Biochemist: The target is the pyocin activator protein PrtN from Pseudomonadota: MKTEFVLLACYEKPLIPLETFCTDIMGIKLQTARNRIAAGTFPVPLTRTGSSPMVHISDAAKYIDQQRESAA

The starting antibody Fv, numbered sequentially along each chain, is: VH: QVQLQQSGPRLVRPSQTLSLTCAISGDSISSSSSSWSWIRQSPSRGLEWLGRTNPGSSGSNYYAVSVKSRITVNPDTSRNQFTLQLNSVTPEDTALYYCARYTNDDEEDDLRFYWGQGTLVTVSS VL: QSALTQPASVSGSPGQSITISCTGTSSDVRNMKYVSWYQQHPDKAPKVLLYDVSQRPSGVSSRFSGSKSGNTASLTISGLQAEDQADYHCSSNDKNNRLVFGGGTKLTVL

Computed backbone of the complex, before any changes:
């Protein structure tokens, strides 16, 4: 099953909040992500809904797949 | 311990290219947690961030609007260094130039800053 | 003229508390999304005191604290000491994630 479809089943939305992506998928604190975004080292593109940073499910899925390949 | 050692000419003529190098020891330029920047400081403009390179991440370079038409920041992974090239300089580019490493300490969630020693570059005839 | 406005100078006596402000004046920096503070002694590179408004790196004294209200961030130095005499800079990321610095504040300890 494609990772994107698994994530869509879990979250039921095409965009998830940055904090949710950090805690559920990356396993890092929001502050770590904020520091990486400010330094330009965050590994996933961000989309904004108003002022809130969001991660598209497709980009979250790509991140997961890349981590699985690196660990193999 | 991480150290940033700067090198390059200290006098550049107007209309020429300013070129500086920052050699890195104690870390890899390809670190996915590090961002590598050039910053300059002058009495008239204070601190100005010029641009960054992130070869261990997206690989995209990013530049300040005021210099984006004239600047290139290049990583050199084989020599573990990065360079600043600023074209078509004028006397207003006279400044103390710093390279800097910004990194996130994954264990402590601290943002860490490491600065080179600074290079005073004078642009004059 | 910097898009982040700081007072040119502030002064205080040993033991007092002082506050240095940093205000985002352009639309690109008004939100003050990621404010950092730096201390710079003469002939030295800047040293980070605070990042993301109020976060203090390991090894920085708890006498340094930060806050933000609206478009203005503040650095507070409590228990002022002679070695606190330095230049203080703020920075923020603009809406396109470029780093922007304030003009700097000279702190004099009397």
């Amino acid at each position: 099953m494609k990772t994107e479809f698994v994530l869509l089943a879990c979250y039921e939305k095409p965009l998830i909040p940055l904090e949710t992506f950090c805690t559920d998928i990356m396993g890092i604190k929001l502050q770590t992500a904020r520091n990486r975004i400010a330094a330009g080292t965050f590994p996933v593109p961000l989309t904004r809904t108003g002022s809130s940073p969001m991660v598209h499910i497709s980009d979250a899925a790509k991140y997961i797949d890349q981590q699985r390949e690196s660990a193999a | 311990q991480v150290q940033l050692q700067q090198s390059g000419p200290r006098l550049v003529r107007p209309s020429q290219t300013l070129s500086l190098t920052c050699a890195i020891s104690g870390d890899s330029i390809s670190s996915s947690s590090s961002s590598w920047s050039w910053i300059r400081q002058s009495p008239s403009r204070g601190l100005e961030w010029l641009g960054r390179t992130n070869p261990g991440s997206s690989g995209s370079n990013y530049y300040a609007v005021s210099v984006k038409s004239r600047i290139t920041v290049n990583p050199d992974t084989s020599r573990n260094q990065f360079t600043l090239q600023l074209n078509s300089v004028t006397p207003e580019d006279t400044a103390l130039y710093y390279c800097a490493r910004y990194t996130n300490d994954d264990e402590e969630d601290d943002l860490r800053f490491y600065w080179g020693q600074g290079t005073l570059v004078t642009v004059s005839s | 003229q910097s898009a982040l406005t700081q007072p040119a100078s502030v002064s205080g006596s040993p033991g007092q508390s002082i506050t240095i402000s940093c205000t985002g004046t352009s639309s690109d920096v008004r939100n003050m999304k990621y404010v950092s503070w730096y201390q710079q002694h003469p002939d030295k590179a800047p040293k980070v005191l605070l990042y993301d408004v109020s976060q203090r790196p390991s090894g920085v004294s708890s006498r340094f604290s930060g806050s933000k209200s609206g478009n203005t961030a503040s650095l507070t130095i409590s228990g002022l000491q002679a070695e606190d005499q330095a230049d203080y800079h703020c920075s923020s990321n603009d809406k396109n994630n470029r780093l922007v610095f304030g003009g700097g504040t000279k702190l004099t300890v009397l």

Structural biologist: All structures and binding effects here come from computation, not measurement.

Biochemist: Heavy S35 hydrogen-bonds to the backbone of target A39. What does S35W do?

Structural biologist: Predicted binding is far weaker, and no reliable pose emerges. Tryptophan probably cannot fit where serine sits so near the target backbone.

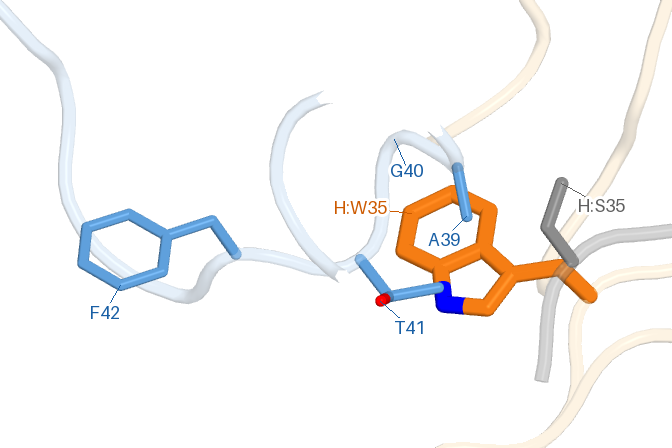
Heavy S35W on the earlier pose, with the old side chain gray, the new orange, and target A39, G40, T41 and F42 blue. Here and below, any dashes link polar atoms that lie close in one sampled model; the text follows the consensus of the predictions, so the two can differ.

Biochemist: Light Y34 lies against target R34, N35 and A38, hydrogen-bonding to N35. What about Y34F?

Structural biologist: It scores above the start and becomes the baseline. Phenylalanine keeps the packing without the hydrogen bond, suggesting the ring matters more than the hydroxyl.

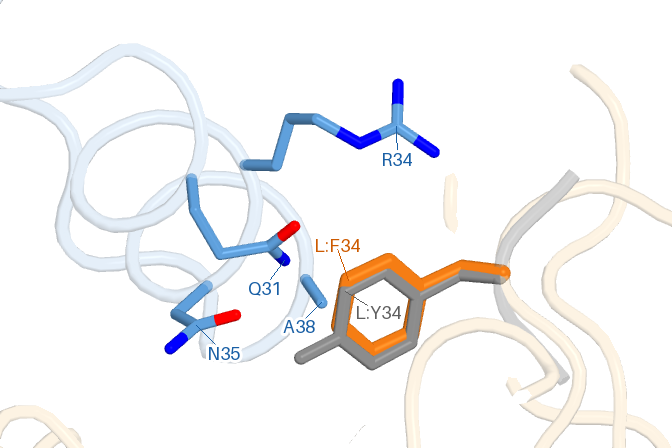
Light Y34F beside target Q31, R34, N35 and A38.

Biochemist: And light F34R/D52T/N97D? Besides that ring, it replaces light D52, which bonds with target Q31 and R34, and light N97, which bonds to target I37's backbone.

Structural biologist: This variant is far less likely to bind, by the model, and its pose is uncertain. Losing both ring and salt bridge may be responsible.

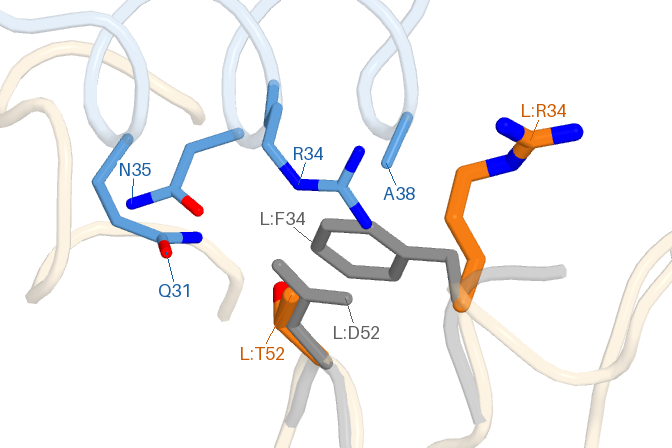
Light F34R/D52T on the earlier pose, near target Q31, R34, N35 and A38.

Biochemist: Heavy Y102I/light F34E/light Q55S changes the same ring, plus residues touching target A39 and Q31. How does it fare?

Structural biologist: Far below the baseline, with no dependable pose. Removing aromatic packing from both chains is a plausible cause.

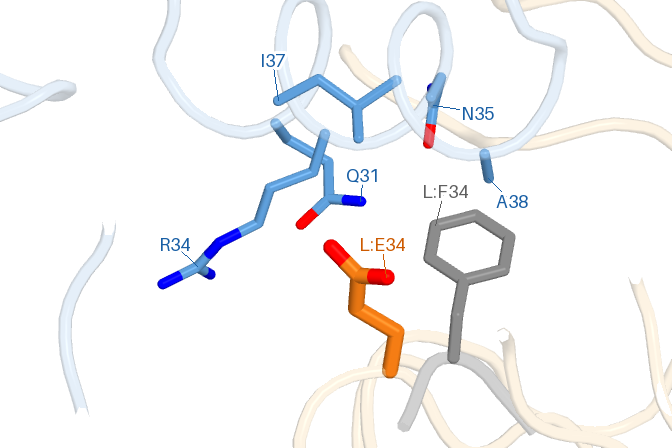
Light F34E among target R34, N35, I37 and A38.

Biochemist: What of heavy T103S/light K33P/light D52W? The threonine grazes target A39, the lysine lacks steady contact, and the aspartate bonds with target Q31 and R34.

Structural biologist: Predicted binding is stronger, and all three swaps carry forward. The pose shifts, placing light W52 against target R34 and I37, and light P33 against target S51 and P53. Added nonpolar contact may outweigh the lost salt bridge, though no swap is isolated.

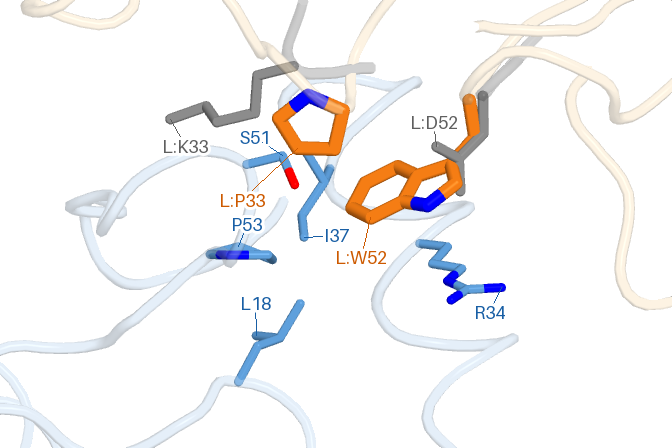
Light K33P/D52W near target R34, I37, S51 and P53, with the old binder on the new pose.

Biochemist: Heavy S32 only brushes target T41. Does S32Y matter?

Structural biologist: It scores far below the baseline. Tyrosine merely skims target R36 and T41, while heavy N104 trades contacts with target R36, A39 and T41 for a bond to N35. These mixed changes don't explain so large a drop.

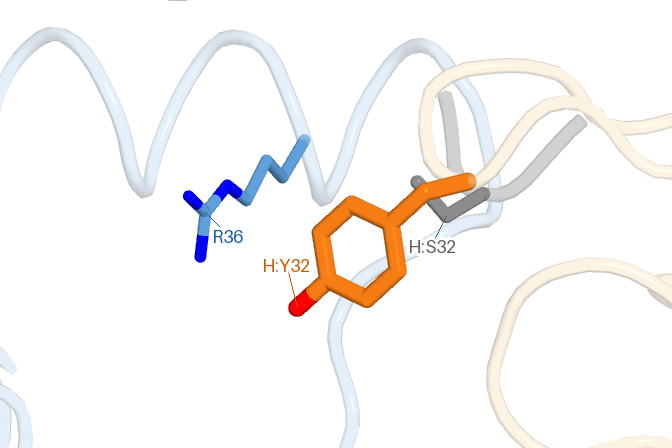
Heavy S32Y beside target R36.

Biochemist: Take heavy S34R/heavy D106E/light Y51N. The serine grazes target T41, the aspartate salt-bridges target R36, and the framework tyrosine contacts target N35 and A38.

Structural biologist: Predicted binding is much weaker, with no trustworthy pose. Arginine may crowd the interface, or asparagine may leave a gap where the ring was.

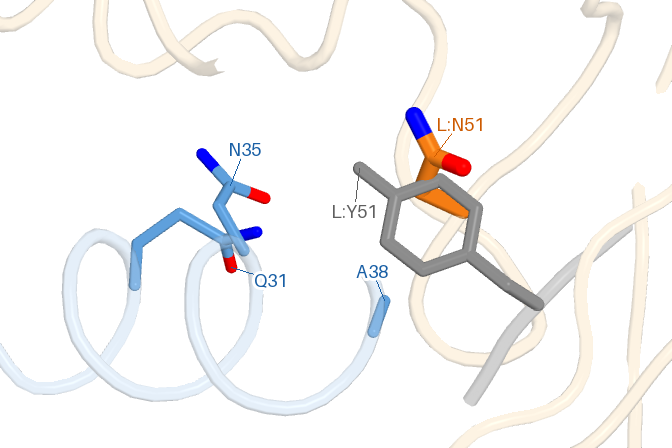
Light Y51N near target Q31, N35 and A38.

Biochemist: How about heavy S34L/light S27D/light D28W? That serine changes again, with two light residues whose backbones hydrogen-bond to target R48.

Structural biologist: The model finds binding far less likely and cannot place the antibody reliably. Backbone bonds depend on loop shape, which these swaps might disturb.

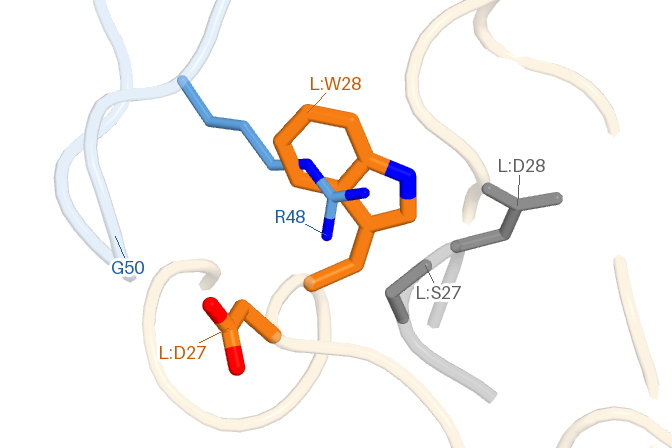
Light S27D/D28W on the earlier pose, by target R48 and G50.

Biochemist: And heavy S34Y/heavy S58R/light D28L? Two sites are those near target T41 and R48, while heavy S58 has no steady partner.

Structural biologist: It falls far below the baseline, without a settled pose. Every variant enlarging heavy S34 fares badly, hinting at limited room, but other swaps always accompany it.

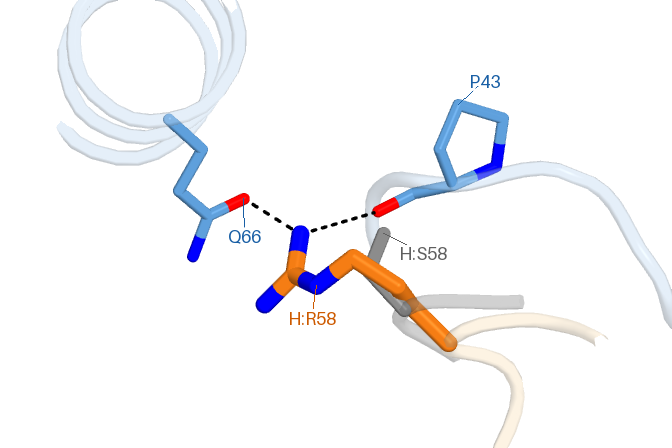
Heavy S58R near target P43 and Q66.

Biochemist: In heavy S35A/heavy E107D/light N31Q, the serine contacts target A39 and G40, the glutamate holds nothing steadily, and the asparagine touches target S51. What happens?

Structural biologist: Predicted binding is far weaker, and the pose is unresolved. Alanine cannot form serine's hydrogen bond to the target backbone, which this arrangement may need.

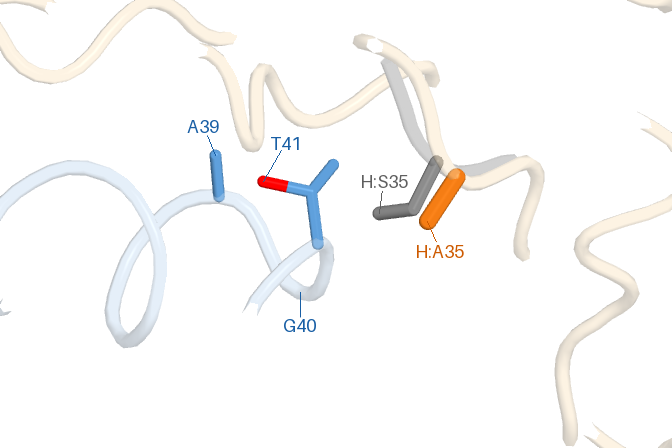
Heavy S35A on the earlier pose, beside target A39, G40 and T41.

Biochemist: What about heavy N54D/heavy N104D/light Y51L? Heavy N54 bonds to target G40's backbone, heavy N104 contacts target N35, R36, A39 and T41, and light Y51 meets target N35 and A38.

Structural biologist: This variant scores above the baseline and replaces it. In a shifted pose, heavy D104 salt-bridges target R36 and touches T32, light L51 rests on target A38, and heavy D54 has no steady contact. Heavy Y102 gains contacts as heavy S35 loses its bond. The new charge pair may help, but the swaps share the credit.

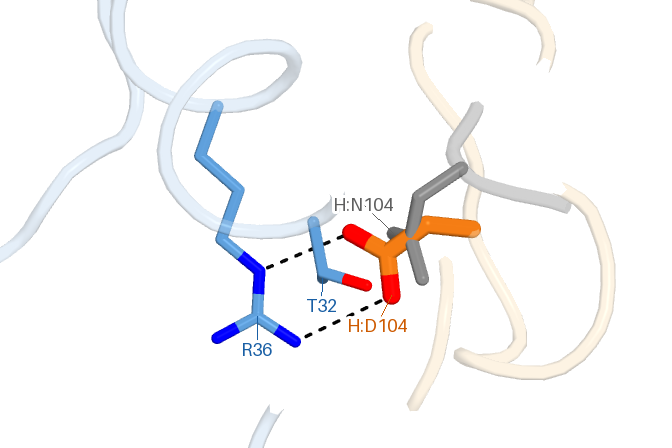
Heavy N104D near target T32 and R36, with the old binder on the new pose.

Biochemist: And light F34V/L51Q/N97M? The phenylalanine now meets target I37, L46, R48 and P53, the leucine meets A38, and the asparagine hydrogen-bonds to target R48 and the backbone of F42 and V44.

Structural biologist: Predicted binding is weaker. Valine reaches only target I37, glutamine bonds to target N35, and methionine replaces hydrogen bonds with packing. Those gains apparently don't repay the lost ring and backbone bonds.

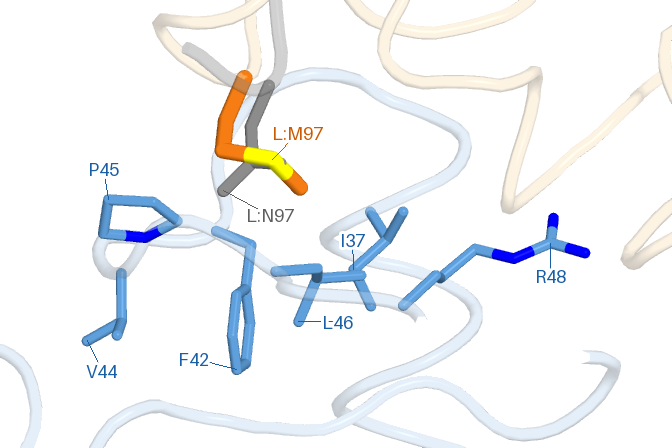
Light N97M among target I37, F42, V44, P45, L46 and R48.

Biochemist: Consider heavy Y102G/light L51Y/light W52D. The tyrosine spans target N35, R36, A39 and T41, the leucine touches target A38, and the tryptophan covers target R34, I37 and P53.

Structural biologist: It scores far below the baseline. The pose moves and glycine holds nothing, although light Y51 bonds to target Q31 and light D52 salt-bridges target R48. Polar contacts seem a poor substitute for the two lost rings.

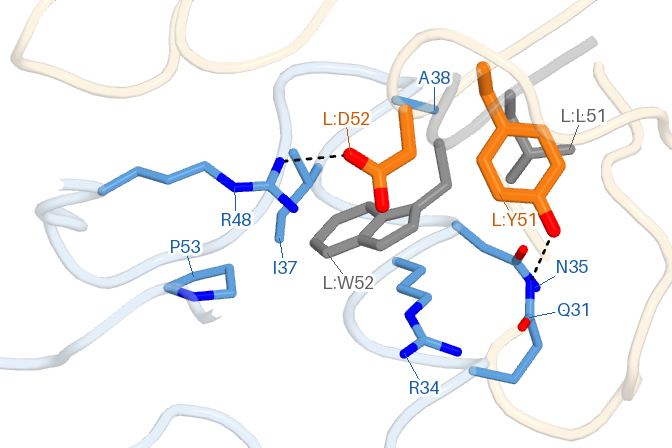
Light L51Y/W52D near target Q31, R34, I37, A38, R48 and P53.

Biochemist: Heavy S57 now has no steady contact. What does S57E do?

Structural biologist: Predicted binding is about the same, so the baseline stays. Glutamate finds no lasting partner either, probably explaining the tolerance.

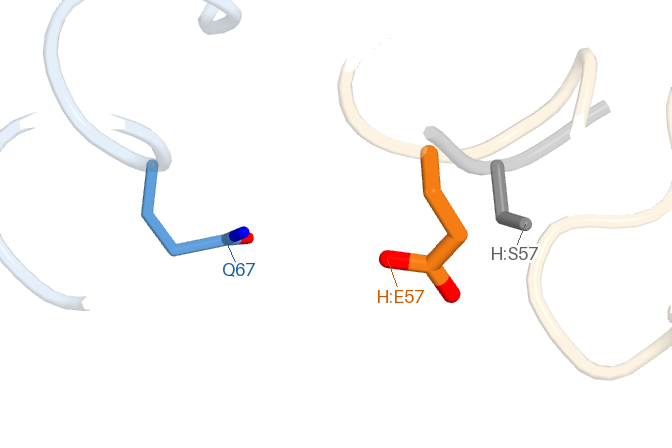
Heavy S57E near target Q67.

Biochemist: How does heavy Y102L/light N31E/light L51Y compare? It replaces the same tyrosine and leucine, plus an asparagine grazing target R48.

Structural biologist: It is less likely to bind, by the model. Light Y51 bonds to target Q31 and N35, but heavy L102 only skims target A39, and heavy D104 loses its salt bridge. Leucine probably cannot replace the broad ring.

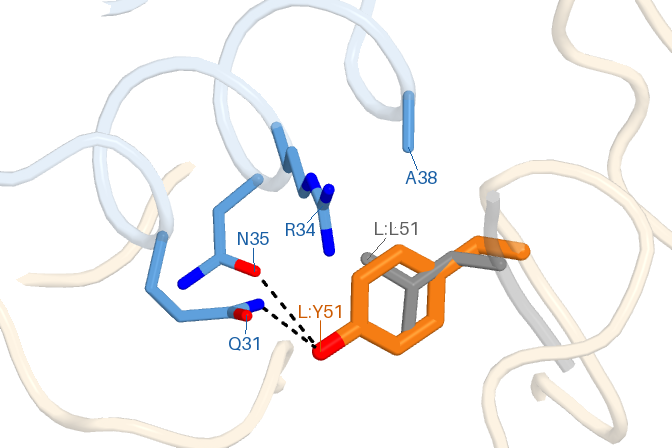
Light L51Y beside target Q31, R34, N35 and A38.

Biochemist: And light L51D alone, where leucine rests on target A38?

Structural biologist: Predicted binding is far weaker, with no credible pose. Burying a charge against alanine's methyl group is probably costly.

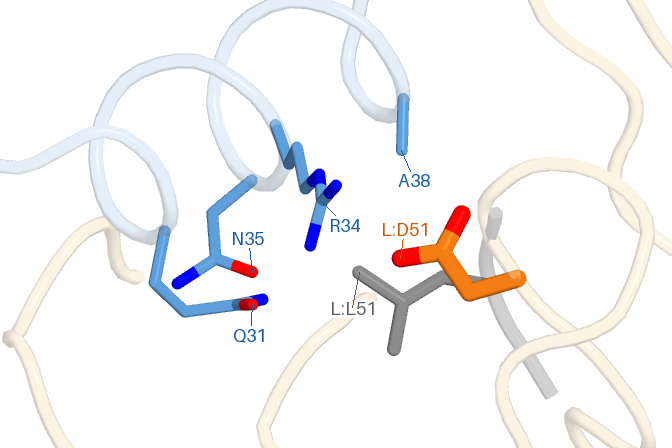
Light L51D beside target Q31, R34, N35 and A38.

Biochemist: What about heavy R52L/Y102D/L111N? The arginine bonds to target G40's backbone, the tyrosine to target R36's, and the leucine leans on target N35.

Structural biologist: It lands far below the baseline and cannot be placed with confidence. Removing backbone bonds and packing together probably undermines the heavy chain's hold.

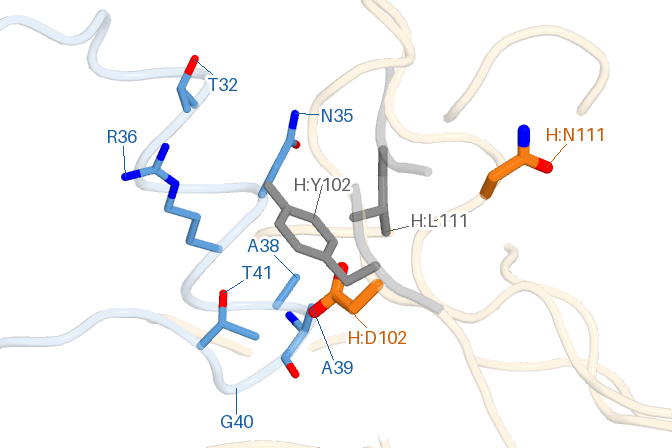
Heavy Y102D/L111N on the earlier pose, near target N35, R36, A39 and T41.

Biochemist: Which design is best overall?

Structural biologist: The one carrying heavy N54D/T103S/N104D and light K33P/Y34F/Y51L/D52W. It scores far above the start, with a confidently predicted interface: VH: QVQLQQSGPRLVRPSQTLSLTCAISGDSISSSSSSWSWIRQSPSRGLEWLGRTDPGSSGSNYYAVSVKSRITVNPDTSRNQFTLQLNSVTPEDTALYYCARYSDDDEEDDLRFYWGQGTLVTVSS VL: QSALTQPASVSGSPGQSITISCTGTSSDVRNMPFVSWYQQHPDKAPKVLLLWVSQRPSGVSSRFSGSKSGNTASLTISGLQAEDQADYHCSSNDKNNRLVFGGGTKLTVL

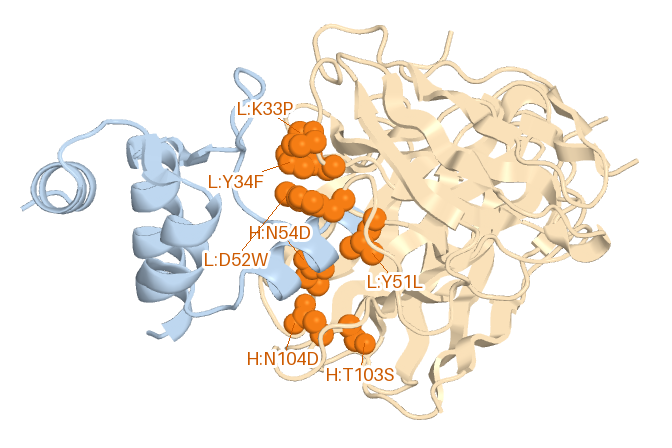
The final complex, with the target pale blue, the binder pale orange and changed side chains as orange spheres.

Biochemist: What does this target want from a binder?

Structural biologist: The predictions favor aromatic packing around the target's R34 to A39 helical stretch and nearby P53, supplied by heavy Y102, light F34 and light W52, with nonpolar light L51 against target A38. They favor acidic heavy D104 and D109 opposite target R36 and K29, and side chains that hydrogen-bond to the target backbone, as heavy R52 and light N97 do.

They disfavor aspartate at light 51 and, at least in the earlier poses, bulky rings at heavy 32 and 35. Replacing the central aromatics with smaller or charged residues also looks unfavorable, though that evidence comes from combined swaps.